The target is a response regulator from Flammeovirgaceae.

Target sequence: MDNNNYLIVEDQDIETMVTSRLIKKWFPDLVSTEKRNGKEALEYLSNSKNKFPGMIMVDLIMPIMDGFEFLERYDKTFHSKHPNTIVIVFTTSINPRDKTKALSFKCVSGFLEKPIGKDELMKVLK

Starting nanobody, numbered sequentially rather than by an antibody scheme: QVQLQESGGGLVQAGDSLRLSCAASGRTFSIVYMGWFRQAPGKEREFVAASKYFEVYGDSVKGRFTISRNNAKNTVYLQMNSLKPEDTAVYYCVALVRDLNPDTGRRLSYDYWGQGTQVTVSS

This is the structural model for those sequences.
Amino acid sequence: MDNNNYLIVEDQDIETMVTSRLIKKWFPDLVSTEKRNGKEALEYLSNSKNKFPGMIMVDLIMPIMDGFEFLERYDKTFHSKHPNTIVIVFTTSINPRDKTKALSFKCVSGFLEKPIGKDELMKVLK
Amino acid sequence: QVQLQESGGGLVQAGDSLRLSCAASGRTFSIVYMGWFRQAPGKEREFVAASKYFEVYGDSVKGRFTISRNNAKNTVYLQMNSLKPEDTAVYYCVALVRDLNPDTGRRLSYDYWGQGTQVTVSS
Repeated sequence: MDNNNYLIVEDQDIETMVTSRLIKKWFPDLVSTEKRNGKEALEYLSNSKNKFPGMIMVDLIMPIMDGFEFLERYDKTFHSKHPNTIVIVFTTSINPRDKTKALSFKCVSGFLEKPIGKDELMKVLK
Repeated sequence: QVQLQESGGGLVQAGDSLRLSCAASGRTFSIVYMGWFRQAPGKEREFVAASKYFEVYGDSVKGRFTISRNNAKNTVYLQMNSLKPEDTAVYYCVALVRDLNPDTGRRLSYDYWGQGTQVTVSS
């Protein structure tokens, strides 16, 4: 990661807090920004006043703009400009079709099950 | 489909301890997390703690509050030690539920909230 800021894209408040608190327990220097859907996440990433995150964690199932639409737009607009940003899909279950589709995006570095595990996250961060 | 019943709130002095309980009923087999948020007057809702097979805490309560869970009773507890006036709030139990959507083969998440229990800490 190029910096200690990361973005969580998740619509459920308790899921967001669980994720951020687990990461803070394991990696106390990391600082989260939280967005509730893909649209808000893209607006945040498009604003040049915001520091571009070193890691993005995005859920697949969200209202307004889901994770697949977010990844498609991210792949087209941001990935080439930010090749060092680690993009991780994190989701509630392992669905073979969802996993295959998520990993087909060039920007995606990992596919993790909720709740995230320390070892699984460390493998993606390497 | 899930009902949450909080108990244990009340008025205590600074430095005291208090234990909150929250029992879930209904479709409890679908519950993923149980936890607590709180809201003081005029402030936004704040994360306190959540449990599954692990425990996580908000920064303002870490080291003073302990969450525990009795899975057989679908009940979570919040042990609150070294209480401060700043802990005065309505404490809400929350449960995250995931149900399979048979049309898409994906799990949908819903959060259920209790009615809240008042904790007041006097100086």

All structures and binding outcomes below were computed, and none was measured.

## Step 1: Position 29

Replacing phenylalanine 29 with serine in the binder's CDR1 enhanced predicted affinity. Neither side chain made a lasting contact with the target, so the contacts did not explain the gain. The Ser29 design became the incumbent, the best so far and the base for further replacements.

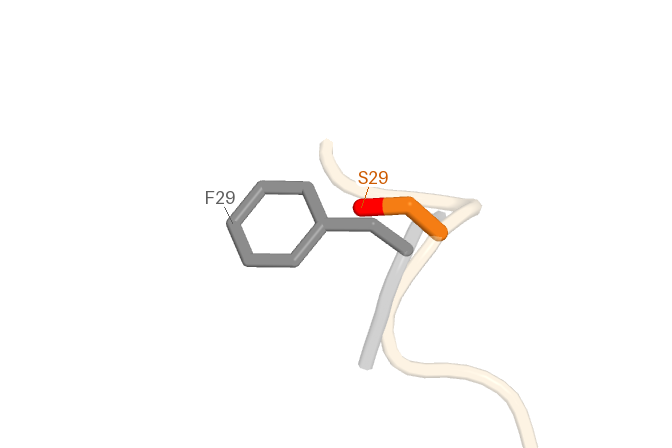
Phenylalanine 29 to serine, with no target residue near enough to draw; close-ups show old side chains in gray, new ones in orange and target residues in blue. Each close-up shows one of several predicted models, with close polar atoms joined by dashes; only those that persist from model to model count as bonds in the text.

## Step 2: Positions 35, 100 and 106

A variant combining glycine 35 to threonine in CDR1 with leucine 100 to glutamine and arginine 106 to isoleucine in CDR3 was predicted to bind far less strongly than the incumbent. Binder Gly35 had grazed target Ile14, Leu100 had rested against target Ile94, and Arg106 had lain against target Ile61 while forming a salt bridge with target Asp98.

The variant could not be placed reliably on the target. Crowding near target Ile14, a weakened hydrophobic contact and the removal of a charge pair were all possible causes. None of the three replacements was kept.

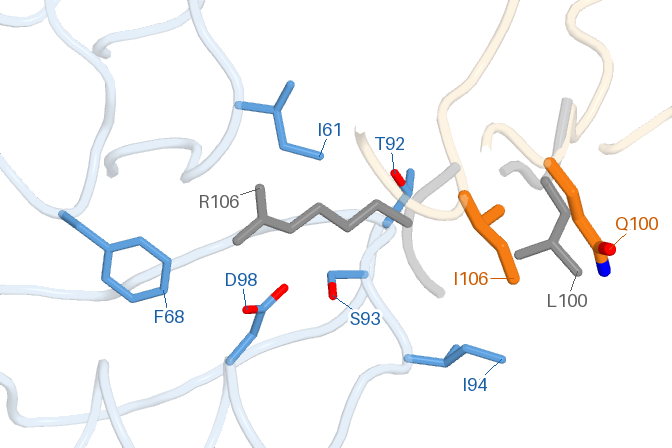
Arginine 106 to isoleucine and leucine 100 to glutamine, near target Ile61, Ile94 and Asp98.

## Step 3: Position 111

For aspartate 111 to serine in CDR3, computed binding was higher. The aspartate had only brushed target Gln12, whereas the serine hydrogen-bonded to that loop residue through both backbone and side chain. Binder Val94 also gained contact with target Ile14. A small, neutral hydroxyl group probably suited this acidic stretch of the target better than a carboxylate. Ser111 was carried forward.

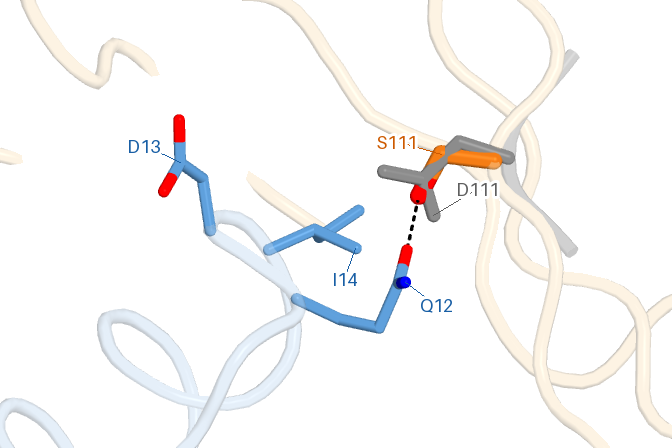
Aspartate 111 to serine, beside target Gln12, Asp13 and Ile14.

## Step 4: Position 53

Changing tyrosine 53 to arginine in CDR2 greatly reduced predicted affinity. The tyrosine's marginal contact with target Pro115 disappeared, as did a backbone hydrogen bond from binder Glu55 to target Lys25. These small losses hardly accounted for so large a drop, though a long, positively charged side chain may have unsettled the loop. Tyr53 stayed.

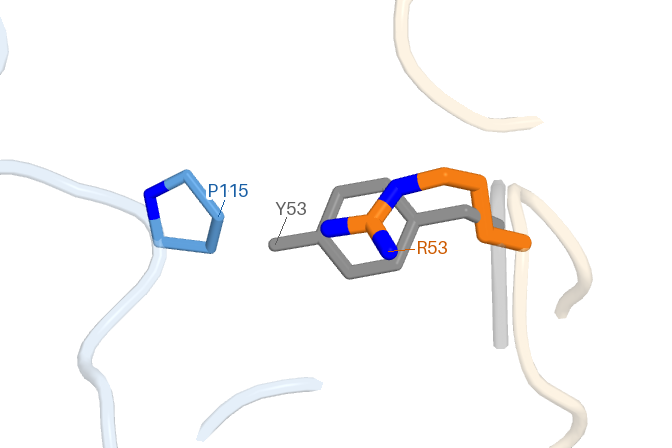
Tyrosine 53 to arginine, near target Pro115.

## Step 5: Position 98

With arginine 98 changed to tyrosine in CDR3, the binder was expected to bind about as strongly as the incumbent. The arginine had formed a salt bridge with target Glu15 and touched target Thr92, but sat near the like charge of target Lys114. The tyrosine lay against all three and hydrogen-bonded to Glu15.

Elsewhere, binder Tyr33 lost its hold on target Glu15 and binder Phe54 left target Pro115, while binder Leu96 and Leu108 gained contacts. Gains and losses apparently cancelled, and the incumbent was unchanged.

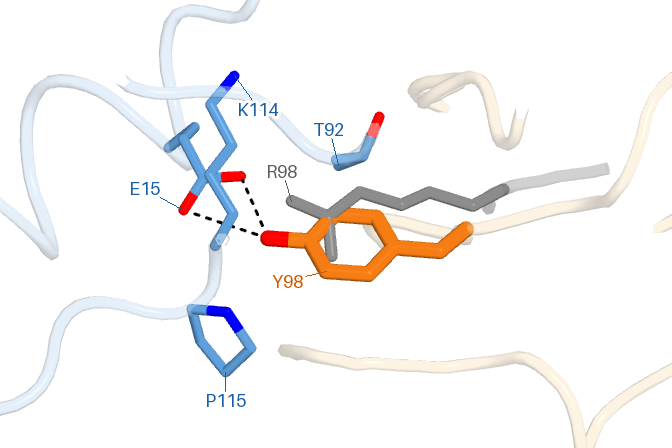
Arginine 98 to tyrosine, among target Glu15, Thr92 and Lys114.

## Step 6: Position 54

For phenylalanine 54 to leucine in CDR2, modelled binding was lower. The ring had spanned target Val18, Leu22 and Pro115, a hydrophobic patch formed by a helix and a loop. Leucine only skimmed target Leu22 and Lys25, and binder Glu55 lost its backbone hydrogen bond. Covering this patch seemed to take a broad side chain as well as a nonpolar one. Phe54 was retained.

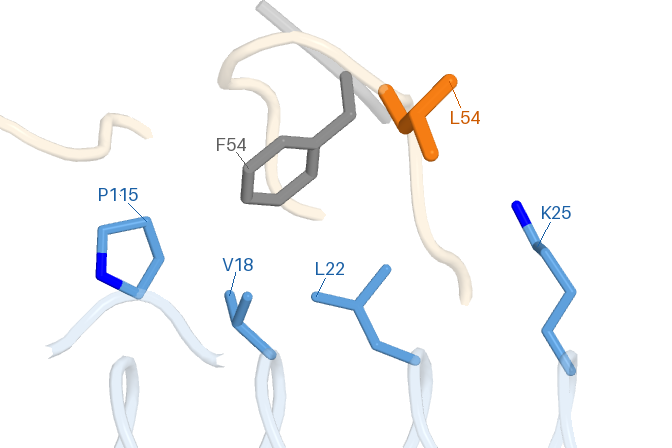
Phenylalanine 54 to leucine, facing target Val18, Leu22, Lys25 and Pro115.

## Step 7: Position 111

Replacing serine 111 with isoleucine reduced predicted affinity. Isoleucine nestled against target Gln12 and Ile14 but gave up the serine's hydrogen bonds to Gln12. Binder Phe37 also lost contact with target Met17, and binder Val94 with target Ile14. The added nonpolar bulk probably could not repay the lost polar pairing, so Ser111 remained.

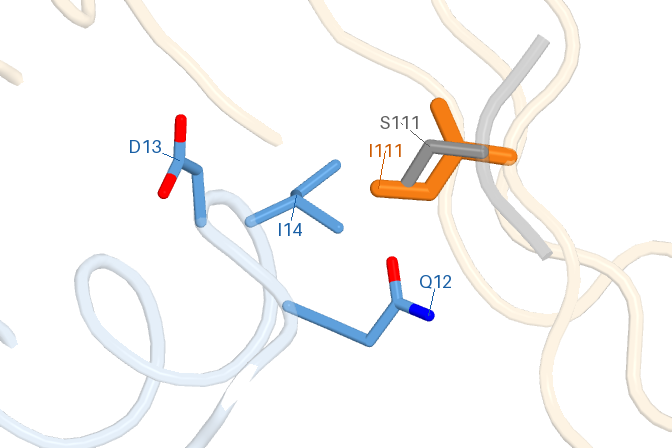
Serine 111 to isoleucine, beside target Gln12, Asp13 and Ile14.

## Step 8: Position 96

The leucine 96 to serine variant, altered in CDR3, was predicted to bind about as well as the incumbent. Leucine had contacted target Gln12 and Ile14. Serine kept the Ile14 contact and hydrogen-bonded to target Glu15, as binder Ser109 now did too. However, binder Ala50 drew away from target Ile14, and binder Gly105 lost a backbone hydrogen bond with target Ile94. New polar contacts seemed to offset these losses, and the incumbent kept Leu96.

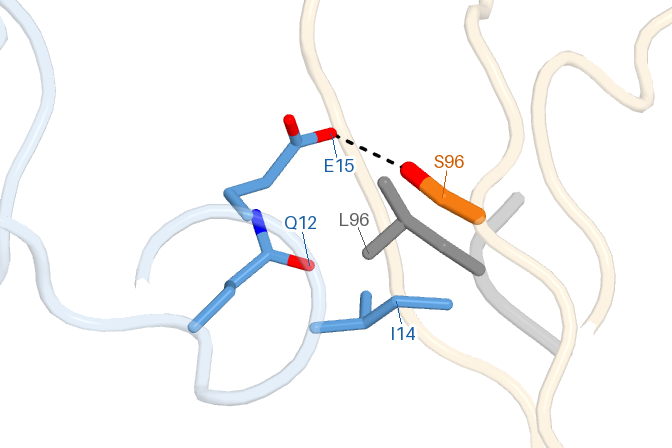
Leucine 96 to serine, near target Gln12, Ile14 and Glu15.

## Step 9: Position 53

For tyrosine 53 to threonine, computed binding held roughly steady. Like arginine in step 4, threonine lost the faint contact with target Pro115. That contact therefore seemed dispensable, and the earlier drop more likely reflected something particular to arginine. The incumbent stood.

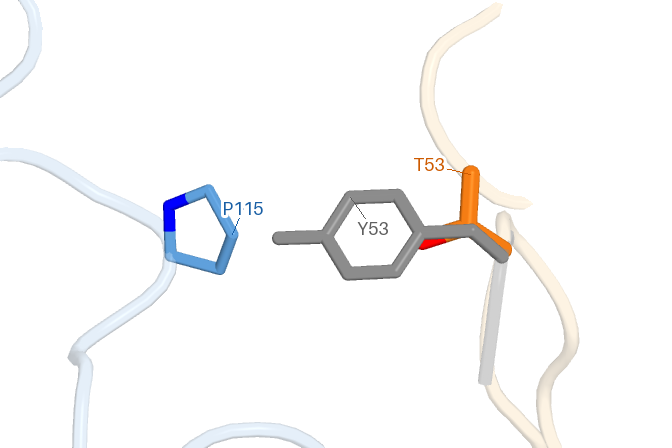
Tyrosine 53 to threonine, near target Pro115.

## Step 10: Position 33

Changing tyrosine 33 to leucine in CDR1 sharply reduced predicted affinity. Tyrosine had covered target Ile14, Glu15 and Val18 along a helix and hydrogen-bonded to Glu15. Leucine reached only the two hydrophobic residues. Binder Phe54 also lost target Val18, and binder Glu55 its bond to target Lys25.

Tyr33 had lost its hydrogen bond in step 5 at no net cost, although Tyr98 supplied another there. The ring may thus also have mattered for seating CDR2. Tyr33 was kept.

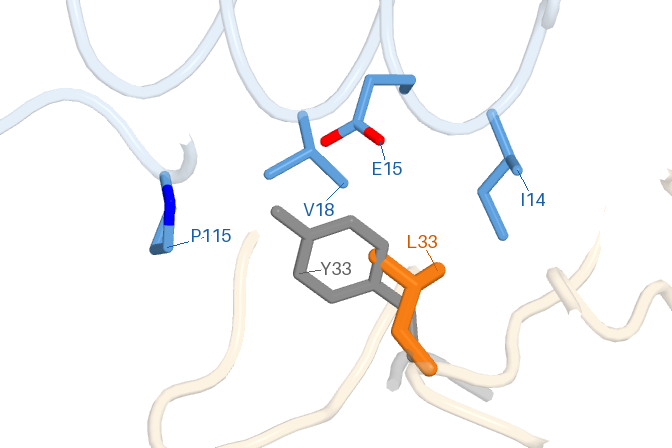
Tyrosine 33 to leucine, against target Ile14, Glu15 and Val18.

## Step 11: Position 55

With glutamate 55 changed to threonine in CDR2, the binder was expected to match the incumbent closely. The backbone hydrogen bond to target Lys25 faded to a glancing contact. This suggested that losing the same bond had not driven the declines in steps 4, 6 and 10. The replacement was not adopted.

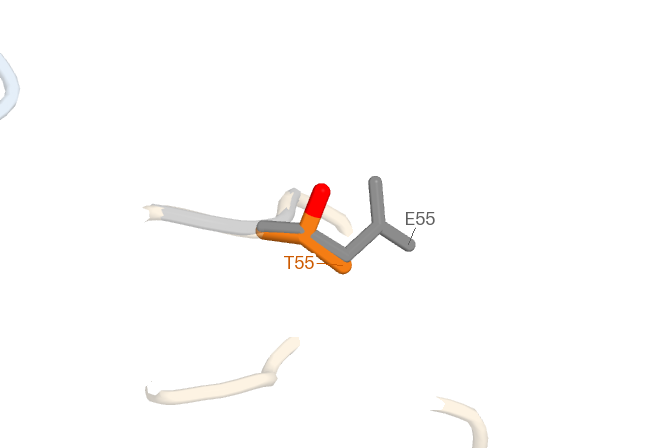
Glutamate 55 to threonine, with no target residue near enough to draw.

## Step 12: Positions 52, 98 and 109

For lysine 52 to arginine in CDR2, together with arginine 98 to tyrosine and serine 109 to lysine in CDR3, modelled binding was higher. Binder Arg52 reached target Pro115, where the lysine had made no lasting contact. Tyr98 again traded the salt bridge with target Glu15 for a hydrogen bond, displacing binder Tyr33 from that partner.

Binder Ser109 had simply leaned on target Gln12. Lys109 kept that contact, formed salt bridges with target Glu10, Asp11 and Asp59, and hydrogen-bonded to the backbone of target Ile61. Clustered carboxylates welcome a positive charge, which plausibly outweighed repulsion from nearby target Lys114. Since Tyr98 alone had been neutral, Lys109 was an attractive explanation, but no variant isolated it. All three replacements entered the incumbent.

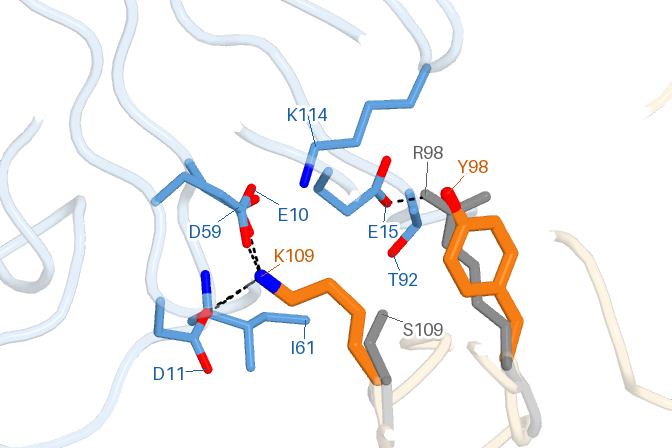
Serine 109 to lysine and arginine 98 to tyrosine, with target Glu10, Asp11, Glu15, Asp59 and Thr92.

## Step 13: Positions 54, 57 and 106

Combining phenylalanine 54 to isoleucine and tyrosine 57 to glutamate in CDR2 with arginine 106 to valine in CDR3 greatly reduced predicted affinity. Binder Ile54 held target Leu22 but lost Val18 and Pro115, echoing step 6. Binder Val106 still touched target Ile61 but could not form the salt bridge with target Asp98. Binder position 57 remained at the fringe of target Arg21. Either loss could have contributed, and the whole set was discarded.

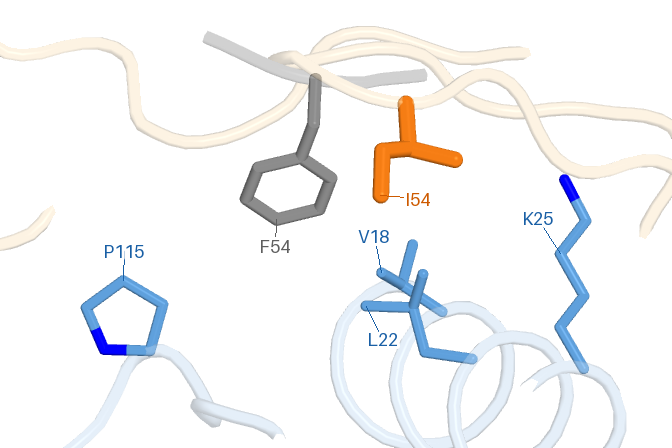
Phenylalanine 54 to isoleucine, facing target Val18, Leu22 and Pro115.

## Step 14: Position 108

The leucine 108 to proline variant, altered in CDR3, was predicted to bind less strongly than the incumbent. Only a slight contact with target Ile61 vanished, and binder Lys109 even gained some contact with target Glu10. The contacts explained little, but proline restricts the backbone and may have strained the loop. Leu108 stayed.

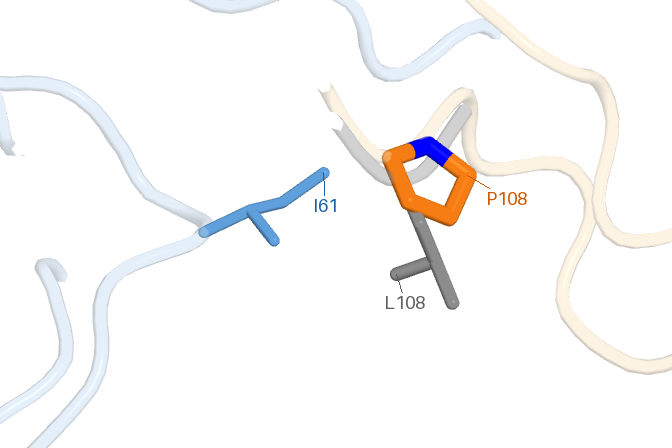
Leucine 108 to proline, near target Ile61.

## Step 15: Positions 33, 53 and 107

For tyrosine 33 to histidine, tyrosine 53 to methionine and arginine 107 to histidine together, computed binding was far lower. Binder His33 kept target Ile14 and Val18 and restored a hydrogen bond to target Glu15. In CDR3, His107 hydrogen-bonded to target Thr92, as the arginine had. Binder Met53 made no lasting contact.

However, binder Phe54 lost target Val18 and Pro115. As in step 10, removal of Tyr33 coincided with a poorer fit of Phe54, though blame could not be assigned among three replacements. The incumbent was retained.

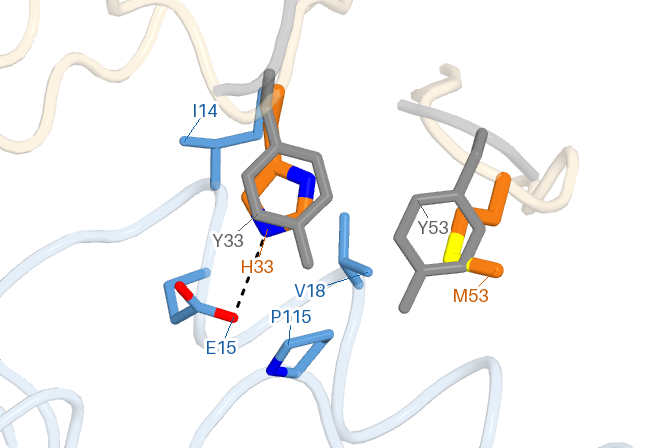
Tyrosine 33 to histidine and tyrosine 53 to methionine, near target Ile14, Glu15, Val18 and Pro115.

## The final design and the target's preferences

The best design came from step 12 and carried Ser29, Arg52, Tyr98, Lys109 and Ser111. Its interface was modelled with confidence, and it was predicted to bind far more strongly than the starting nanobody.

Final sequence: QVQLQESGGGLVQAGDSLRLSCAASGRTSSIVYMGWFRQAPGKEREFVAASRYFEVYGDSVKGRFTISRNNAKNTVYLQMNSLKPEDTAVYYCVALVYDLNPDTGRRLKYSYWGQGTQVTVSS

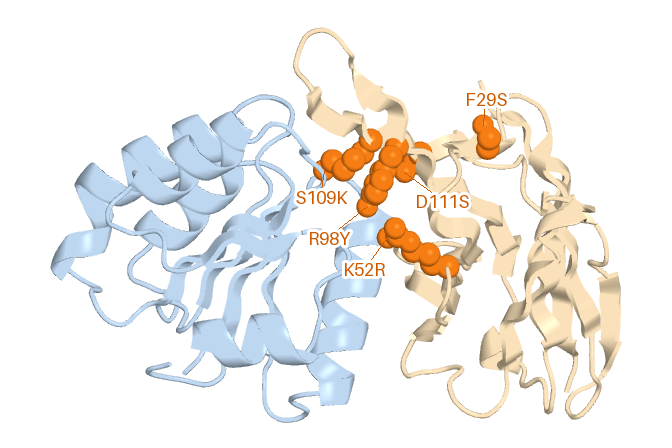
The whole final complex, with the target pale blue, the binder pale orange and side chains that differ from the start as orange spheres.

The predictions favored aromatic cover for the target's hydrophobic helix face, with binder Tyr33 over target Ile14 and Val18, and binder Phe54 across target Val18, Leu22 and Pro115. Binder Phe37, Phe47 and Val56 extended this cover, flanked by salt bridges from binder Arg45 to target Asp13 and binder Asp59 to target Arg21. None of those five was varied.

In CDR3, the predictions favored a small hydrogen-bonding residue at 111 for target Gln12. They also supported Lys109 for the acidic cluster of target Glu10, Asp11 and Asp59, and Arg106 for target Asp98, though both were tested only in combinations. Target Glu15 accepted either arginine or tyrosine at binder position 98, and binder positions 55 and 96 each tolerated a small polar residue.

The predictions argued against aliphatic replacements for the binder's rings at 33 and 54, and against arginine at 53, proline at 108, and aspartate or isoleucine at 111.